Client: The target is a PepSY domain-containing protein from Alphaproteobacteria: MIRTGFAALALAGLTLPAGAMADTPPPPNAQPLSRIIATVEGSAQNLAYIEDVSWDDDGYWEVEYRTTEGREVEIRVDPVTGQNR

The starting nanobody is: AVQLQASGGGFVQPGGSLRLSCAASGFTFSDLDMGWFRQAPGKEREFVSYINSDGIRIYYEDSVKGRFTISRDNSKNTVYLQMNSLRAEDTATYYCAASIFIVTPGRIRRQFYWGQGTQVTVSS

Structure prediction before any mutation:
Amino acid sequence: MIRTGFAALALAGLTLPAGAMADTPPPPNAQPLSRIIATVEGSAQNLAYIEDVSWDDDGYWEVEYRTTEGREVEIRVDPVTGQNR
Amino acid sequence: AVQLQASGGGFVQPGGSLRLSCAASGFTFSDLDMGWFRQAPGKEREFVSYINSDGIRIYYEDSVKGRFTISRDNSKNTVYLQMNSLRAEDTATYYCAASIFIVTPGRIRRQFYWGQGTQVTVSS
Repeated sequence: MIRTGFAALALAGLTLPAGAMADTPPPPNAQPLSRIIATVEGSAQNLAYIEDVSWDDDGYWEVEYRTTEGREVEIRVDPVTGQNR
Repeated sequence: AVQLQASGGGFVQPGGSLRLSCAASGFTFSDLDMGWFRQAPGKEREFVSYINSDGIRIYYEDSVKGRFTISRDNSKNTVYLQMNSLRAEDTATYYCAASIFIVTPGRIRRQFYWGQGTQVTVSS
């Protein structure tokens, strides 16, 4: 069982450390990840909840979410604009 | 350890109402996103409703929209599911869930914690 002490509570203004992640960090003009998450949650019509967000070396956020019908959907999100690619 | 205690299930006739409660401990409740899921025999567990930590973002599965209402009381560390206009297809074990994001390098993943289920049976 994972101990979940609340380390995940720092979503506002979240930036990922370059040395501990993918080889290519998000660009310096990227939106905060918390804003990216909020944009996805506000724009997806059938979103129930986000399951996973990961930074891809190809320069995008890979966001996986579950729909209200139970399907898993994966989208690629531009770190600067917050728009789907 | 996080513990979730769901209650309020029972037997009810179609058209009736039930109110489920789920008390949470072992976390700061105001940091948790909360949800209800259900599982009928022989089926996969399915989403019912979700409420985020501040109570602003609320979602429902389509078949319960307009009949079920999720709410939370952070002063009592409790989430509720008011179920009105119950139908036979609502018969299931209902599970309370708490979740938070787990942050690791380059990834944020939602982790769920589950309570014991409470049985809801809708039958004439």

Where do they meet?

Consultant: Mainly along the target's strand residues A48 to W55, with nearby helix and loop residues. The binder's CDR3 forms backbone hydrogen bonds with target E51, V53 and W55, while several of its aromatic side chains gather around target Y49. Numbering is sequential along each chain, not an antibody scheme. All structures and binding outcomes here are computed, and none is measured.

Client: Take the start as the template, meaning the best design so far. What does I100N+G106Q in CDR3 do?

Consultant: Predicted affinity decreases. In the template, I100 rests against target T4, and G106 makes a backbone hydrogen bond with target W55. The mutant has no reliable pose, so contacts cannot show which change is responsible.

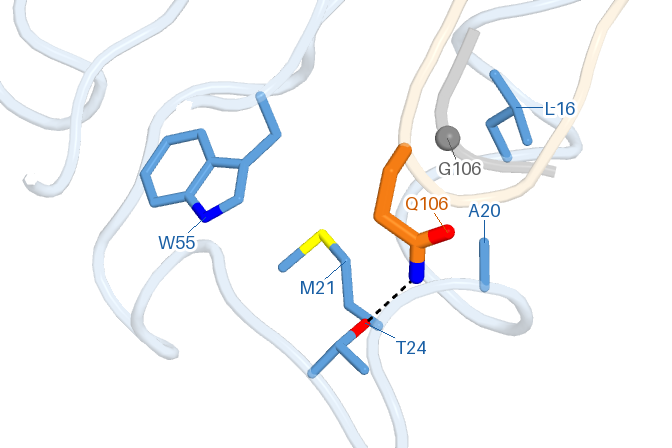
G106Q near target M21, T24 and W55, with the old side chain gray, the new one orange and target residues blue. Each close-up shows one of several predicted models, with close polar atoms joined by dashes; the discussion ignores those that don't recur across predictions.

Client: What about Y50F in CDR2?

Consultant: It gives a predicted gain and becomes the template. Both rings lie against target Y49, so the contacts do not explain the difference. Possibly the hydroxyl is partly buried without a partner, giving up water for nothing in return.

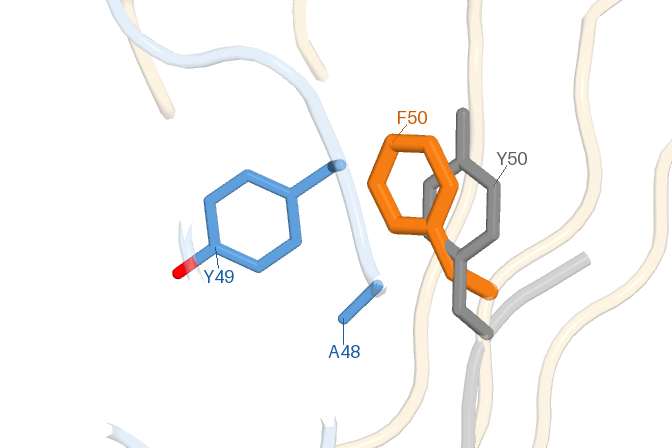
Y50F beside target A48 and Y49.

Client: And N52Y+G106L?

Consultant: Predicted affinity increases, and both changes carry forward. In CDR2, N52 has no consistent partner, whereas Y52 hydrogen-bonds to the backbone of target A48 and leans on Y49. In CDR3, L106 keeps the backbone bond to target W55 and adds nonpolar contact with P26 and W55, which glycine has no side chain to supply.

The binder also moves. Its framework D62 gains hydrogen bonds to target T68 and contact with E69, while its F47, Y59 and V103 leave target T68, L47 and L14, respectively. Either change, or both, could account for the gain.

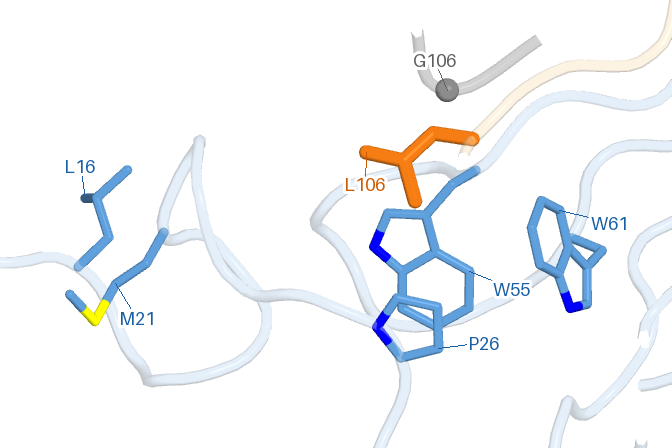
G106L among target P26, W55 and W61.

Client: How does Y59F+R110W fare?

Consultant: It is far less likely to bind, by the model, and cannot be placed with confidence. The template's Y59, in CDR2, touches target A48. Its R110, in CDR3, lies against target Y49 and E51 and hydrogen-bonds to the backbones of I50 and E51. A rigid indole may fit poorly where a slender arginine reaches, though this pair does not isolate that change.

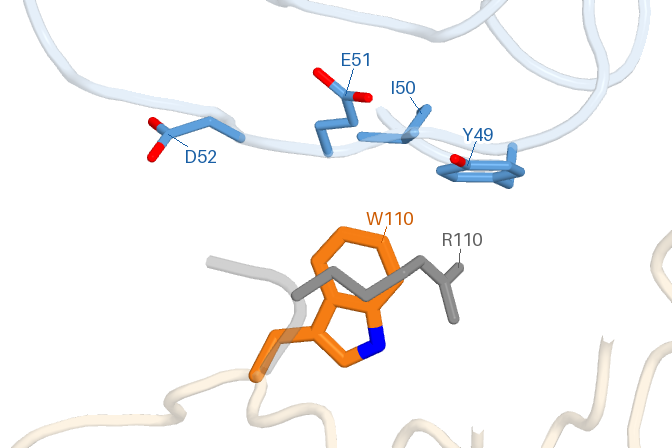
R110W laid onto the template's pose, by target Y49, I50, E51 and D52.

Client: What happens with Y59I+F101S?

Consultant: Predicted affinity is about level, so the template stays. I59 touches target A48 as tyrosine does. In CDR3, S101 gives up phenylalanine's contact with target I50, and binder Y52 and D62 lose their packing against target Y49 and E69. The ring at 101 appears dispensable, unless the two changes offset each other.

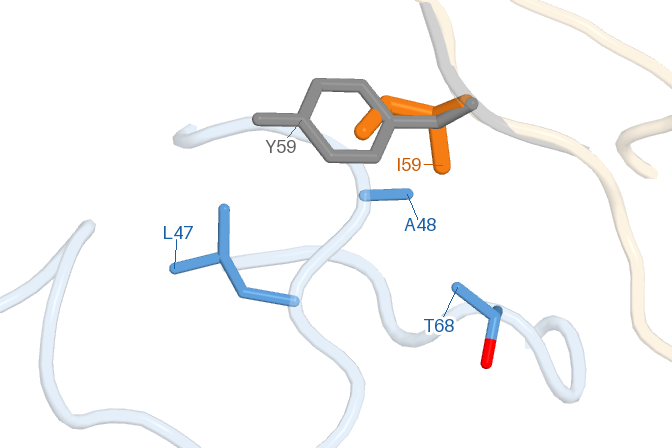
Y59I near target L47, A48 and T68, with the old binder laid onto the new pose.

Client: And R110Y?

Consultant: A large predicted loss, with no dependable pose. As a single change, it shows that the position matters. Tyrosine probably cannot reproduce arginine's hydrogen bond to the target I50 backbone, and it removes a positive charge beside target E51.

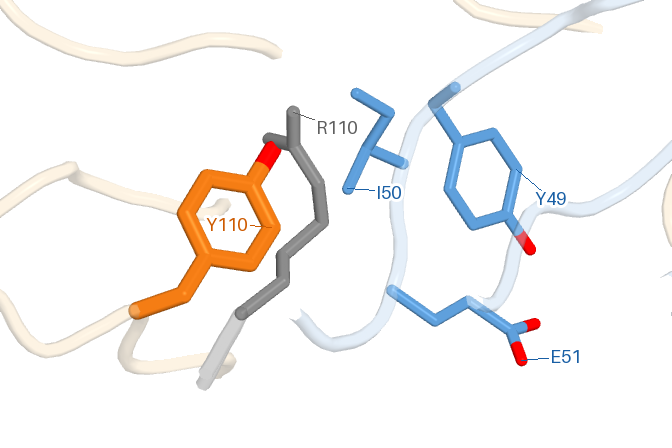
R110Y overlaid on the template's pose, beside target Y49, I50 and E51.

Client: What does Y59N do?

Consultant: It leaves predicted affinity essentially unchanged and is not kept. N59 still touches target A48 and adds a hydrogen bond to its backbone, while binder Y52 trades target Y49 for E41. An extra hydrogen bond need not pay, perhaps because it only replaces one with water.

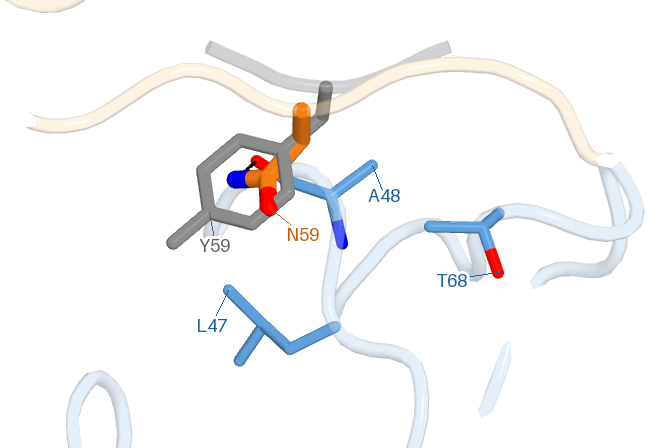
Y59N beside target L47, A48 and T68.

Client: What about F50Y?

Consultant: Predicted affinity decreases, so F50 stays. Tyrosine still meets target Y49, but the binder shifts, its F47 gaining target T68 and its D62 losing contact with E69. Phenylalanine now beats tyrosine in two backgrounds, which suggests that this spot suits a wholly nonpolar ring.

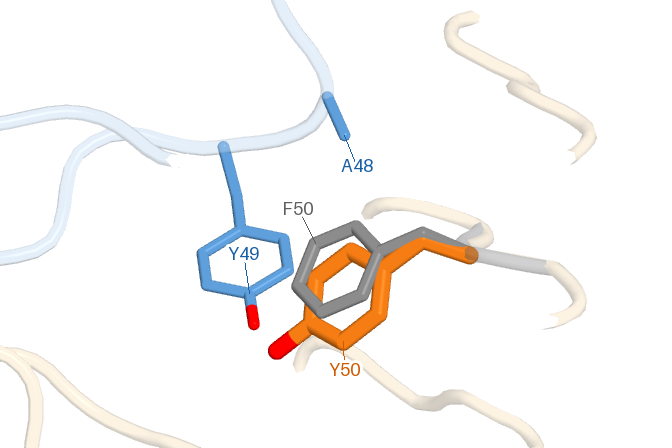
F50Y by target A48 and Y49, with the old binder laid onto the new pose.

Client: And P105L+R110K, both in CDR3?

Consultant: The predicted loss is large. P105 only grazes target W61, whereas L105 reaches P17 and M21. K110 keeps the packing on target Y49 and E51 and the backbone bond with E51, but lacks the bond to I50. The pose moves, and binder Y52 loses target A48 and Y49. Positive charge alone may be insufficient at 110, although removing proline could also disturb the loop.

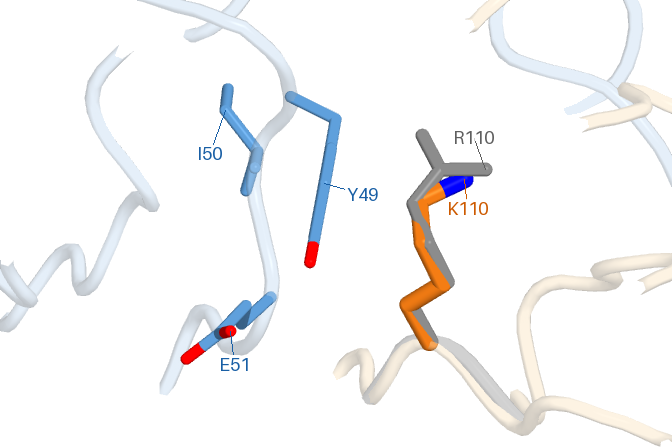
R110K by target Y49, I50 and E51, with the old binder laid onto the new pose.

Client: How does R110K+F112M compare with the template?

Consultant: By the model, it is much less likely to bind. The template's R110 and its CDR3 neighbor F112 both press on target Y49, so the mutant alters two partners of one ring. It has no trustworthy pose, and the two effects cannot be separated.

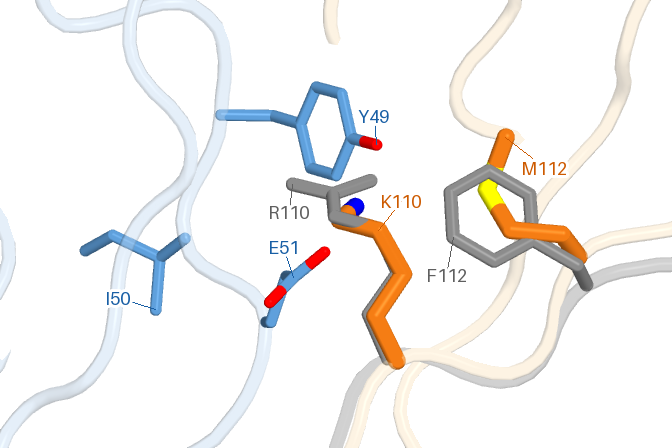
R110K+F112M beside target Y49, I50 and E51.

Client: What happens with Y52L?

Consultant: There is a predicted loss. Tyrosine's hydrogen bond to target A48 and its contact with Y49 disappear, and leucine merely brushes E41. As the binder shifts, its D62 also loses the backbone bond with target T68. Position 52 seems to use both ring and hydroxyl, in contrast to binder position 50.

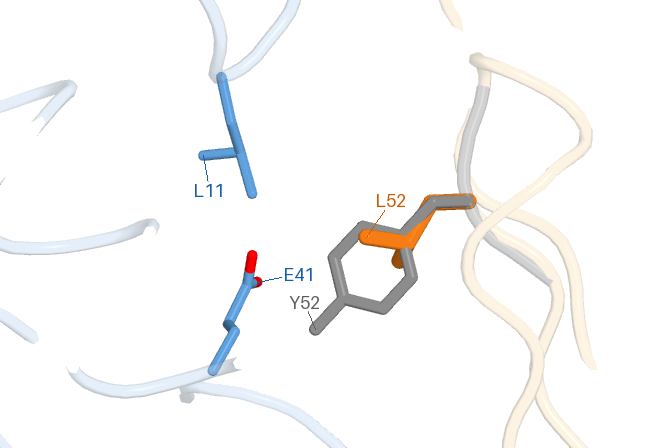
Y52L near target L11 and E41, with the old binder laid onto the new pose.

Client: And L106F?

Consultant: Predicted affinity holds steady, and leucine stays. F106 retains the contacts with target P26 and W55, including the backbone bond, and also reaches A22. Leucine may already cover the useful part of this nonpolar patch.

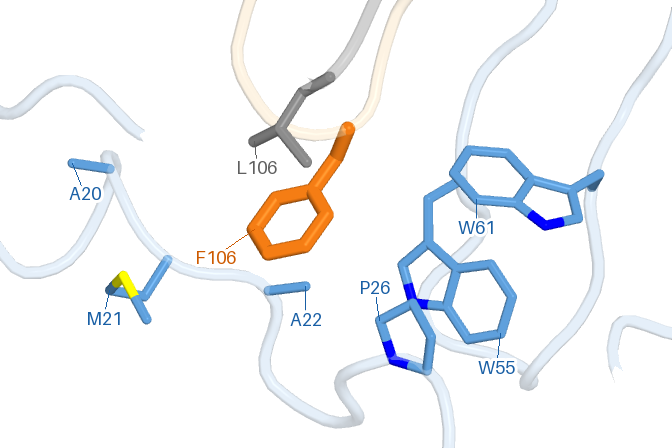
L106F among target A22, P26 and W55.

Client: What does I108P in CDR3 do?

Consultant: Predicted affinity decreases sharply, and no convincing pose emerges. I108 touches L33 on the target's helix and pairs its backbone with target V53. Proline has no amide hydrogen and restricts the backbone, so it probably breaks that strand-like pairing.

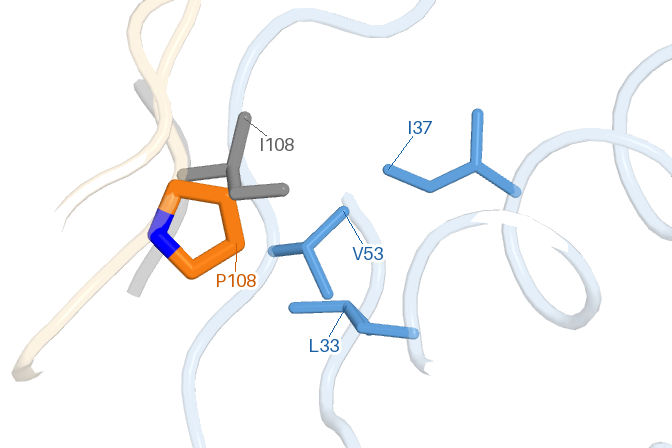
I108P laid onto the template's pose, near target L33, I37 and V53.

Client: What about F50P+R109E?

Consultant: This mutant is far less likely to bind, by the model, and its placement is uncertain. Proline removes the F50 ring from target Y49 and may distort the binder's backbone. R109, in CDR3, only skims target E51 and D52, but glutamate would put a negative charge near both acids. Either change could be harmful.

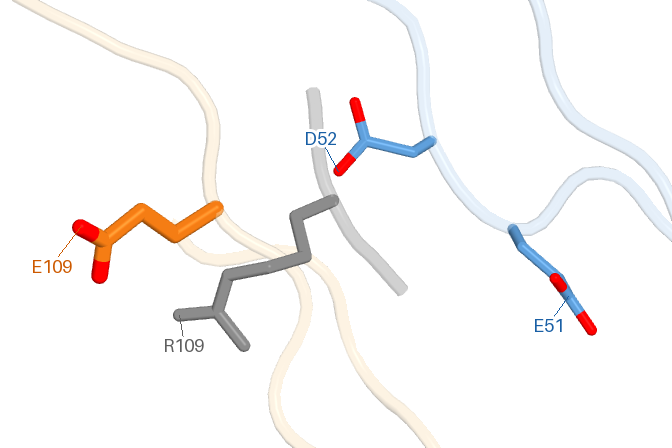
R109E overlaid on the template's pose, by target E51 and D52.

Client: And F50L+F112I?

Consultant: It brings a large predicted loss. L50 still meets target Y49, but I112 hardly reaches it. In the shifted pose, binder Y52 leaves target A48 and Y49 to hydrogen-bond with E41, and binder D62 loses its backbone bond with target T68. Hydrophobicity alone seems insufficient around Y49, and at least one of these flat rings probably matters.

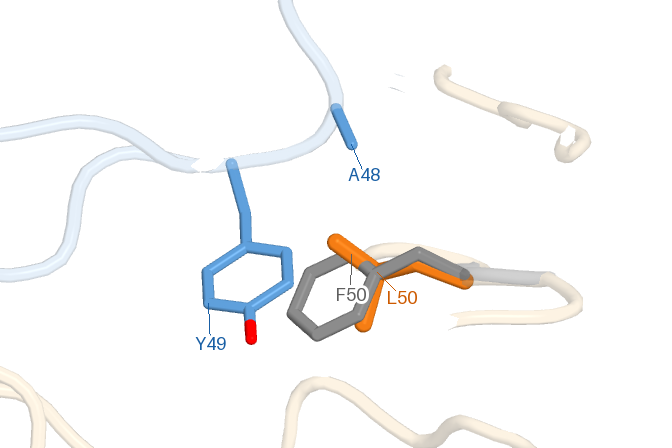
F50L by target A48 and Y49, with the old binder laid onto the new pose.

Client: How does Y59R+I108V fare?

Consultant: Predicted affinity increases, making this the template. R59 keeps the contact with target A48 and adds a hydrogen bond to the L47 backbone. V108 preserves the backbone bond with target V53, and its packing moves from L33 to I37 as the pose adjusts. Arginine's reach or valine's smaller size may improve the fit, but neither change appears alone.

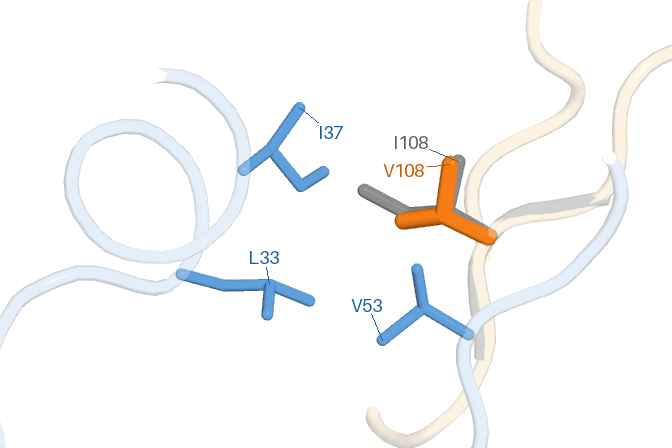
I108V among target L33, I37 and V53.

Client: What does R107H in CDR3 do?

Consultant: The mutant is about as likely to bind, by the model, so R107 stays. Arginine forms a salt bridge with target D52 and touches S54. Histidine touches both and hydrogen-bonds to D52, which apparently compensates for the salt bridge.

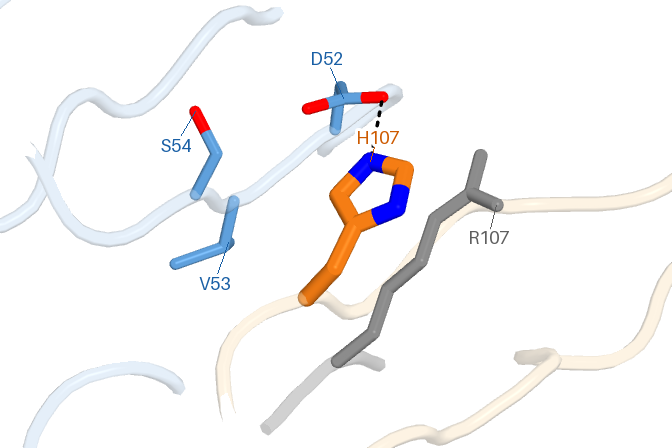
R107H beside target D52, V53 and S54.

Client: And L106N+R110Y?

Consultant: Predicted affinity falls steeply, with no reliable pose. Asparagine puts a polar group where L106 covers target P26 and W55, and tyrosine replaces the arginine that bonds to target I50. R110Y alone is very damaging in an earlier template, so this says little about L106N.

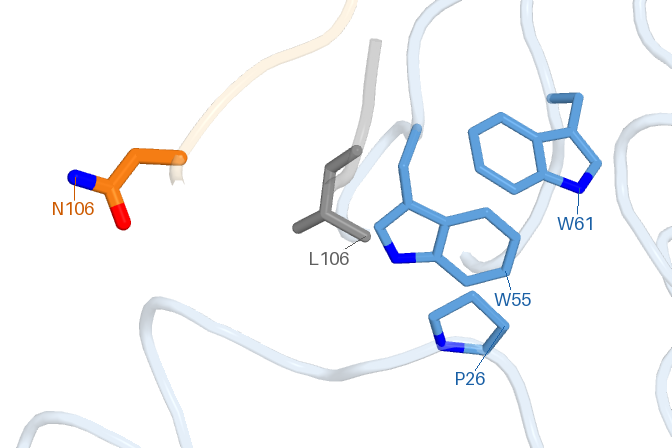
L106N laid onto the template's pose, near target P26, W55 and W61.

Client: What about R107K?

Consultant: There is no appreciable predicted gain or loss, and the template stands. Lysine keeps the salt bridge with target D52 and hydrogen-bonds to S54, where arginine simply packs. The position seems to accept various polar partners for D52.

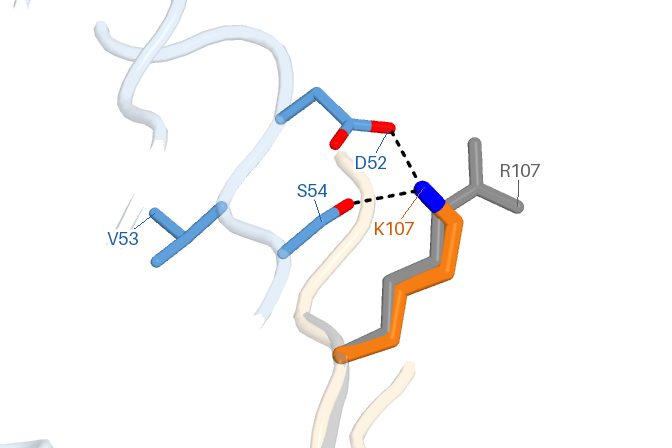
R107K beside target D52, V53 and S54.

Client: Which design is best overall?

Consultant: The one carrying Y50F+N52Y+Y59R+G106L+I108V. Its predicted affinity is far above the start's, and its interface is modelled with confidence. Its sequence is: AVQLQASGGGFVQPGGSLRLSCAASGFTFSDLDMGWFRQAPGKEREFVSFIYSDGIRIRYEDSVKGRFTISRDNSKNTVYLQMNSLRAEDTATYYCAASIFIVTPLRVRRQFYWGQGTQVTVSS

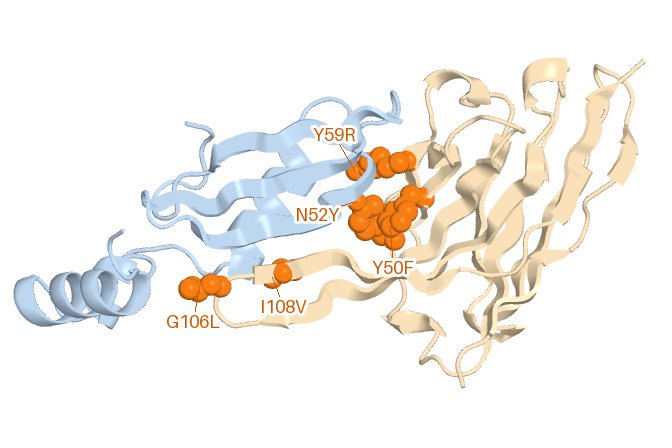
The whole final complex, with the target pale blue, the binder pale orange and side chains that differ from the start as orange spheres.

Client: So what does this target want from a binder?

Consultant: The predictions favor a CDR3 whose backbone at 106, 108 and 110 pairs with target W55, V53 and E51. Along it, they favor leucine or phenylalanine at 106, a branched nonpolar residue at 108 facing the target's helix, and above all arginine at 110, since every mutant lacking it fares far worse.

They also favor aromatic rings around target Y49: phenylalanine at binder 50, tyrosine at 52, and probably phenylalanine at 112. Framework F37 and F47 join that cluster, while binder R57 forms a salt bridge with target E41 and binder D62 bonds to target T68, though no mutant tests these four.

There is more freedom at binder 59, where varied side chains reach target A48, and at 107, where arginine, lysine and histidine all engage target D52. The predictions argue against proline at 108, a hydroxyl at 50 and leucine at 52. On the weaker evidence of paired changes, they also discourage an acid at 109 and nonaromatic residues at 50 and 112.